# Mutations in a minibinder against a Priestia megaterium head-tail connector protein

The target is the head-tail connector protein of Priestia megaterium.

Target sequence: MIVSLEQIKQYLRVELDYFDEDYFLESLILMSEEYIFNATGLKFNDNAPEIAKHVVRLLVSHWYENREIVSSQLSNKVDFTVNALLFQLKNCYFPPESGEITP

Starting binder sequence: SRAVRYYEYLLRGNAIALSAVEGMLAEEIGRLSEEEVALYEKVIQQLKNNRRRIMGMREAALAQ

All structures and binding effects described here are computed and, however plausible, have not been measured.

1. The first mutant applies V43M to the starting design, which serves as the current lead. V43, in the binder's second helix, rests against target E50, I51 and H54. The mutation is predicted to diminish binding, and the lead is unchanged. Methionine keeps I51 and H54 and reaches L85, but gives up E50. A compact, branched side chain probably fits this site better than a long, flexible one.

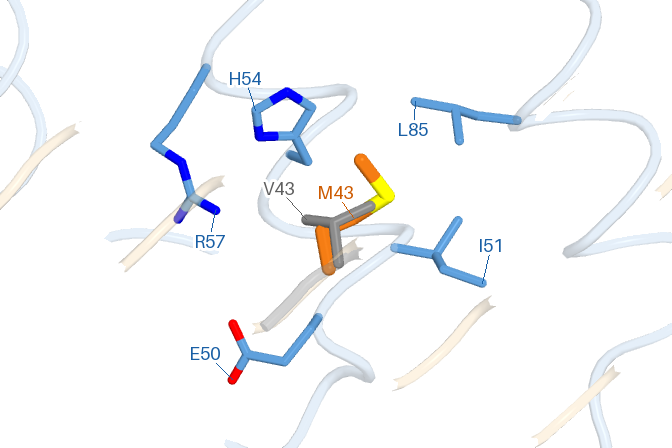
V43M beside target E50, I51, H54, R57 and L85, with the old side chain in gray, the new one in orange and target residues in blue. Throughout, dashed lines are the polar contacts of just the one model drawn; the text counts only contacts that most of the models share.

2. A17R is combined with R52Y. A17, in the binder's first helix, lies against target A84 and Q88, while R52 in the second helix has no lasting contact with the target. Computed binding goes down sharply, and the pair is discarded. The binder adopts a different pose, in which R17 touches target N91 and hydrogen-bonds to its backbone; Y52 remains out of contact. Arginine may be too large for the space alanine occupied, although neither mutation is tested alone.

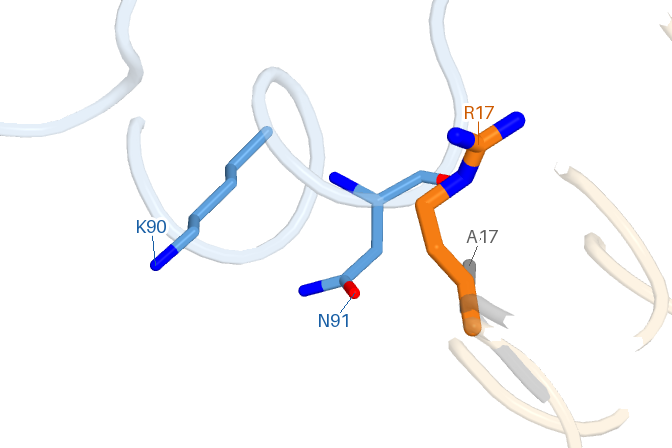
A17R near target K90 and N91, with the earlier binder superimposed on the mutant's pose.

3. A20T alters a first-helix alanine that faces target F80 and T81. Predicted binding is essentially unchanged, so A20 stays. Threonine touches the same two residues, suggesting room for a slightly larger side chain. Binder M24 loses target V78, and binder N50 loses a hydrogen bond to the backbone of target C92, at no evident net cost.

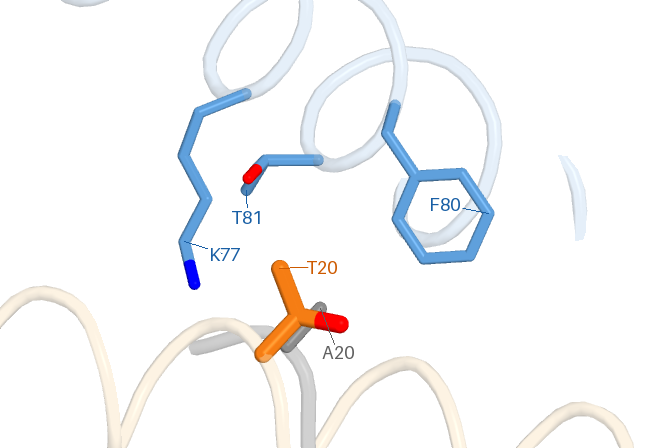
A20T with target K77, F80 and T81.

4. This mutant carries Q46L and R53Y, both in the second helix. Q46 sits against target P49, E50 and I51 and hydrogen-bonds to the backbone of the latter two; R53 lies along target F94. The mutant is predicted to bind worse and is set aside. L46 still touches E50 and I51, but its side chain cannot form hydrogen bonds, and Y53 contacts I101 instead of F94. Elsewhere, binder L47 loses target L85 and binder M57 loses F94, while binder E28 and E36 gain salt bridges to target R57. The lost hydrogen bonds and the retreat from F94 are both plausible causes.

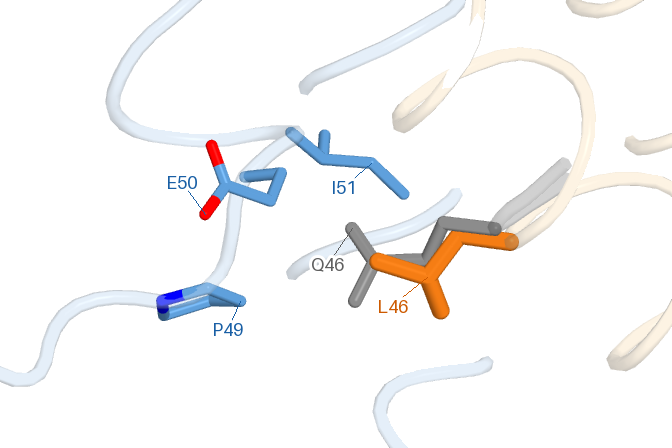
Q46L with target P49, E50 and I51.

5. L39W places a large aromatic ring in the second helix, where leucine contacts target Y11 and R57. The predicted effect is neutral, and the lead keeps L39. Tryptophan retains both partners and adds target Q7, while binder N50 again loses its bond to the C92 backbone. The site appears to accommodate the extra bulk without rewarding it.

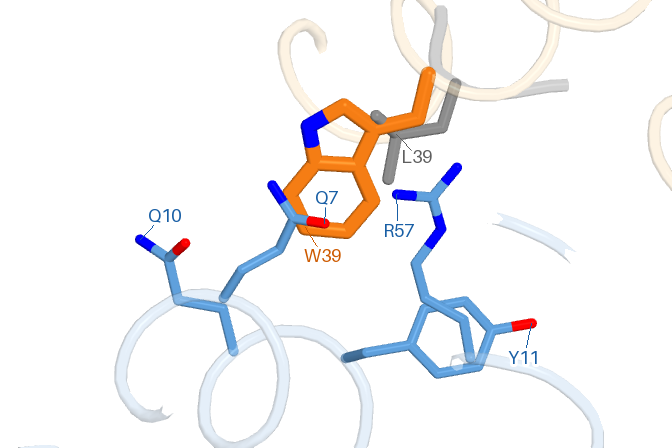
L39W with target Q7, Q10, Y11 and R57.

6. Q46E converts the binder glutamine that bonds to the backbone of target E50 and I51 into an acid of nearly the same shape. This is predicted to boost binding, and the mutant becomes the current lead. E46 keeps both hydrogen bonds and the contacts with P49, E50 and I51, though the M24 contact with V78 and the N50 bond to C92 disappear. The gain may therefore come from the quality of the existing bonds. E50 and I51 begin a target helix, where exposed backbone NH groups and a partial positive charge typically favor a carboxylate.

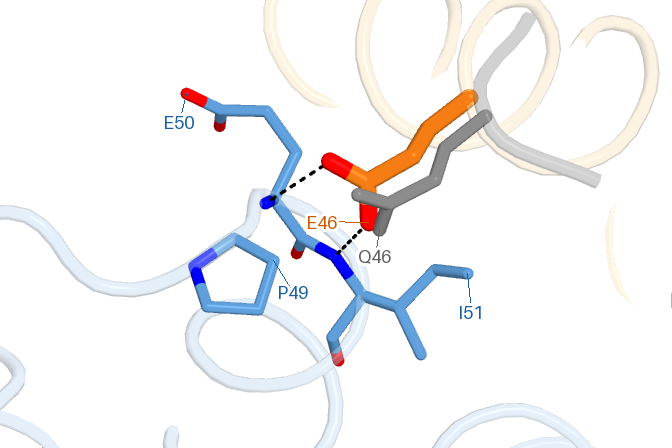
Q46E with target P49, E50 and I51.

7. A17I and E46D are introduced together, enlarging the binder alanine next to target A84 and Q88 and shortening the glutamate that reaches the E50 and I51 backbone. The pair is expected to reduce affinity greatly and is not kept. The model yields no reliable placement of the binder, so new contacts cannot be assigned. Isoleucine may crowd the target, aspartate may fall short of the backbone, or both.

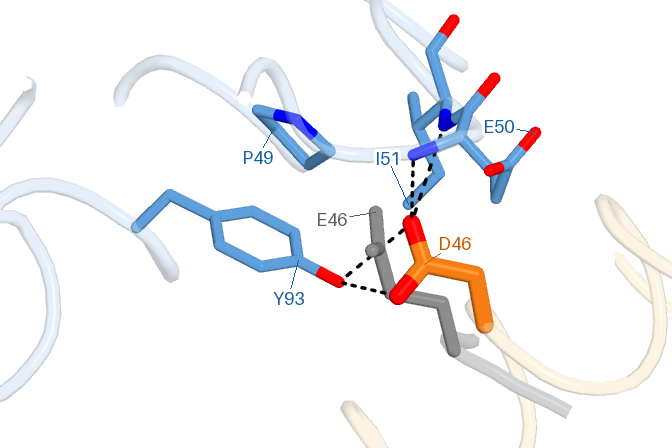
E46D with target P49, E50, I51 and Y93.

8. M24S is paired with E35H. In the current lead, M24 of the first helix touches target L58 and T81, and E35 of the second helix has no persistent partner. Computed binding goes up, and both mutations join Q46E in the new lead. S24 only grazes target K77, and H35 makes a similarly faint contact with target Q10. These contacts do not explain the gain, which cannot be assigned to either mutation. The methionine's hydrophobic contacts are evidently dispensable in this combination.

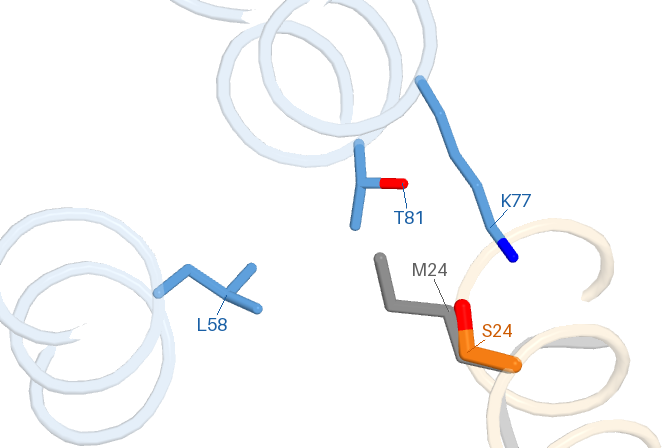
M24S with target L58, K77 and T81.

9. N50R replaces a second-helix asparagine that hydrogen-bonds to target Q88. The predicted effect is negative, so N50 is retained. Arginine contacts target I51 and bonds to the backbone of Q88. A long, charged side chain may be harder to accommodate beside the nonpolar I51 than a short, neutral amide.

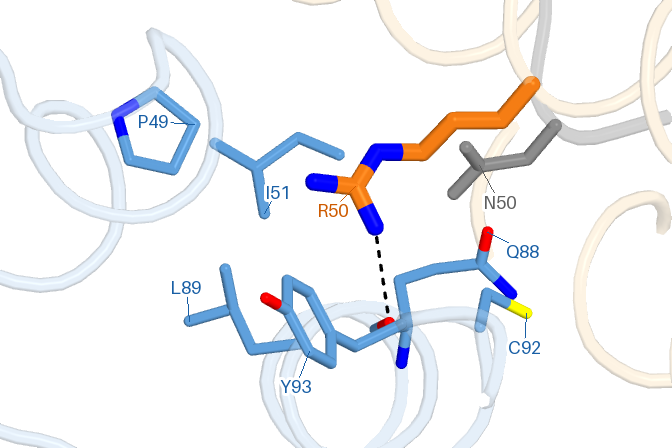
N50R with target P49, I51, Q88, L89, C92 and Y93.

10. The next mutant has A17L and M57Q. Binder A17 contacts target A84 and Q88, and binder M57, late in the second helix, contacts target F94. It is predicted to bind far worse, leaving the lead in place. L17 adds target L85, but binder A20 loses F80 and T81, binder V21 loses L85, and Q57 does not hold on to F94. The pattern suggests that leucine props the first helix away from the target. All three enlargements of A17 accompany large predicted losses, though each comes with a second mutation that could contribute.

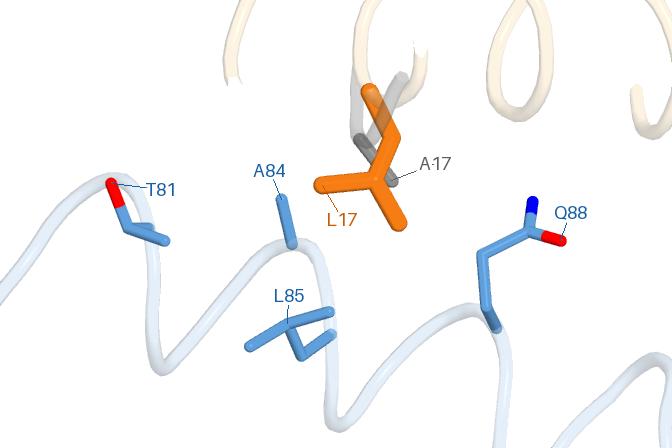
A17L with target T81, A84, L85 and Q88.

11. Y9R and H35D change a first-helix tyrosine that lies against target F87 and the histidine that brushes target Q10. Together they are predicted to diminish binding, and neither is adopted. R9 has only marginal contact with F87, and D35 has no steady partner. Loss of the contact between two aromatic rings is a likely cause, but the change at position 35 may also matter.

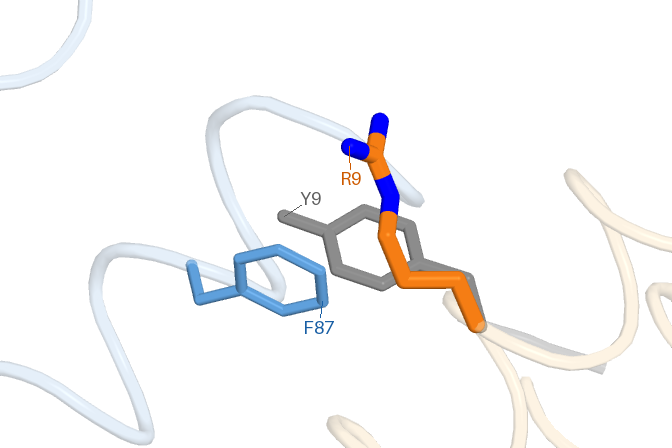
Y9R with target F87.

12. R31S is tested with L47Y. R31, in the loop between the binder's helices, forms a backbone hydrogen bond with target R13; L47, in the second helix, nestles among target I51, L85 and Q88. Computed binding falls steeply, and the lead stands. The binder's position in the model is too uncertain for contacts to be read. Tyrosine may be too bulky and polar for the largely hydrophobic site around L47, though a role for R31S is not excluded.

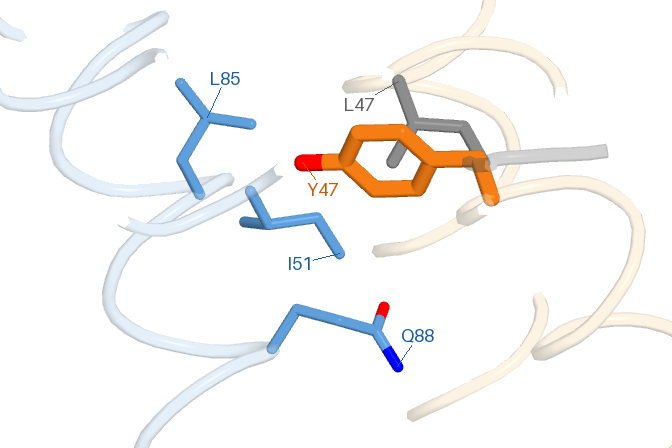
L47Y with target I51, L85 and Q88.

13. This mutant combines L10F with R31K. L10, in the first helix, contacts target F87, N91 and C92, and R31 supplies the loop's backbone bond with target R13. The combination is expected to reduce affinity and is dropped. Both new residues preserve their predecessors' contacts, but binder N50 loses its hydrogen bond to target Q88. The larger ring at position 10 may disturb the neighboring fit, although its effect is not separated from that of R31K.

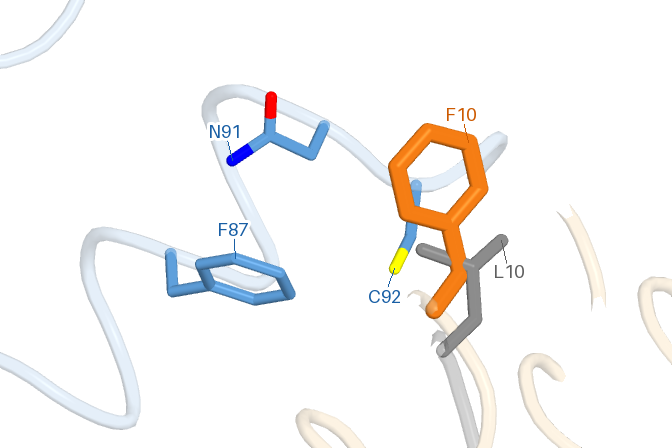
L10F with target F87, N91 and C92.

14. L39S shortens the binder leucine, which in the current lead rests on target R57. Predicted binding goes down, and leucine stays. Serine scarcely reaches R57. Given that tryptophan is tolerated in the starting design, this position probably needs enough nonpolar surface to cover part of the arginine side chain.

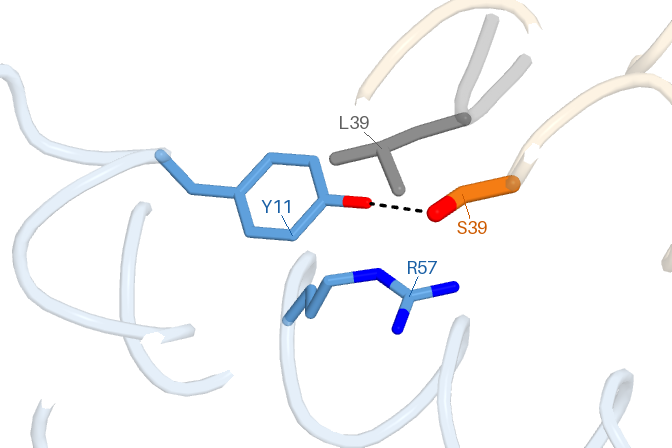
L39S with target Y11 and R57.

15. L10M substitutes an unbranched side chain for the binder leucine touching target F87, N91 and C92. The mutant is predicted to bind worse and is not carried forward. Methionine retains only C92, and the bond from binder N50 to target Q88 is lost, as it is in the mutant containing L10F. Leucine's particular shape seems to matter more than hydrophobicity alone.

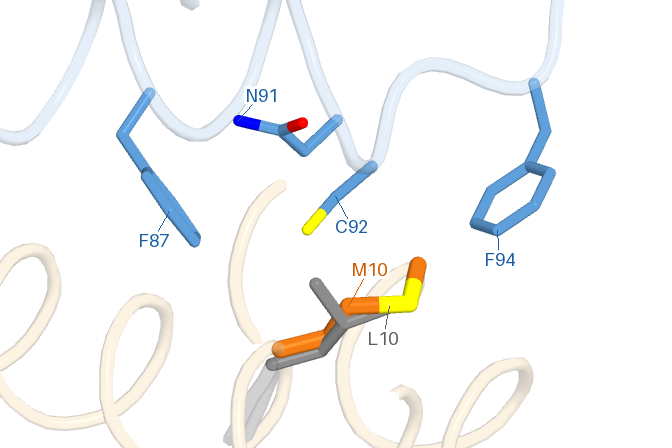
L10M with target F87, N91, C92 and F94.

16. E36Q removes the charge from a second-helix glutamate that forms a salt bridge with target R13. Computed binding shows no appreciable change, and E36 remains in the lead. Q36 hydrogen-bonds to R13, touches target Y11 and bonds to its backbone, while binder L39 regains contact with Y11. These interactions may offset the lost salt bridge.

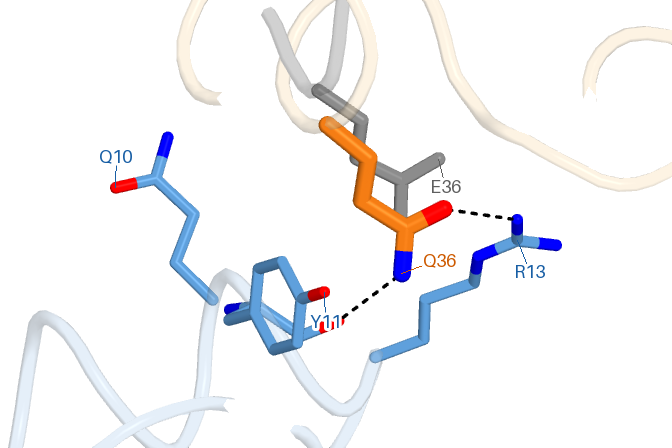
E36Q with target Q10, Y11 and R13.

17. E36Q is combined with L39Y, altering the binder residues that face target R13 and R57, respectively. The predicted effect is negative, and the pair is rejected. Q36 makes the same contacts as before and Y39 touches Y11 and R57, but binder V43 loses target I51. Because E36Q alone is neutral, L39Y is the likely cause, at least in this pairing. Size alone is a poor explanation given the tryptophan result; tyrosine's particular geometry may shift the helix near V43.

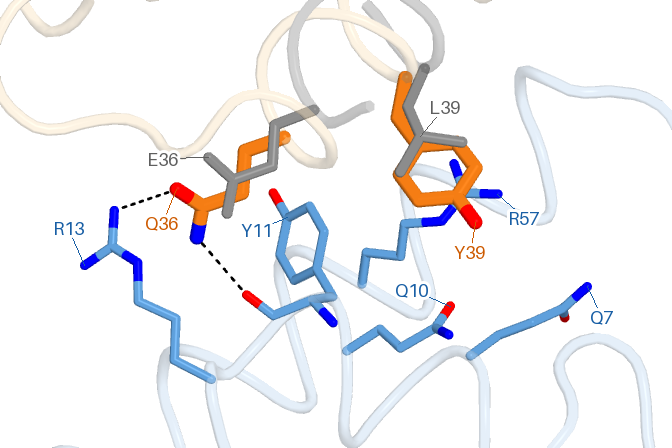
E36Q and L39Y with target Q7, Q10, Y11, R13 and R57.

The best design overall is mutant 8, which carries M24S, E35H and Q46E. It is predicted to bind better than the starting design, and its interface is modelled with confidence.

Final binder sequence: SRAVRYYEYLLRGNAIALSAVEGSLAEEIGRLSEHEVALYEKVIQELKNNRRRIMGMREAALAQ

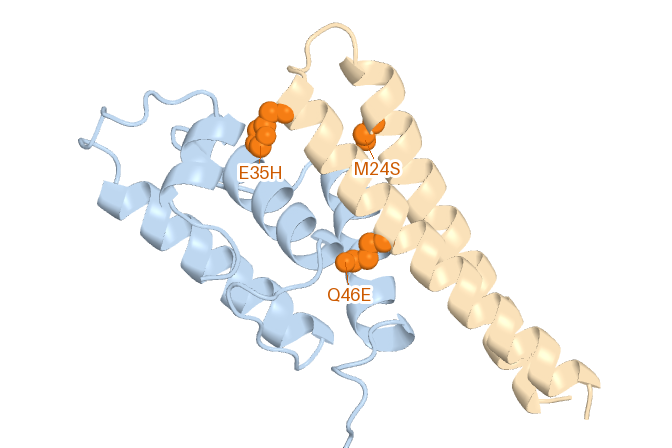
The final complex, with the target in pale blue, the binder in pale orange and side chains that differ from the starting design as orange spheres.

Against this target, the predictions favor a close-fitting, mostly nonpolar interface supported by a few well-placed polar groups. On the binder's first helix, Y9 and L10 cover target F87 and its neighbors, and the small A17 and A20 lie against the target helix running from F80 to Q88. On the second, V43 and L47 engage target I51, L39 covers target R57, and R53 and M57 meet target F94. The evidence for leucine at 10 and 39 and valine at 43 includes single mutations; that for Y9, A17, L47 and the F94 contacts rests on pairs.

Among polar residues, the clearest predicted preference is for glutamate at binder position 46, bonded to the backbone of target E50 and I51. Asparagine is favored over arginine at 50, next to target Q88, while either glutamate or glutamine serves at 36, opposite target R13. Serine at 24 and histidine at 35 are favored as a pair, for reasons the contacts leave open. The predictions argue against added bulk at 17 and 47, methionine at 10 or 43, and serine or probably tyrosine at 39. Reaching more target residues does not by itself improve predicted binding.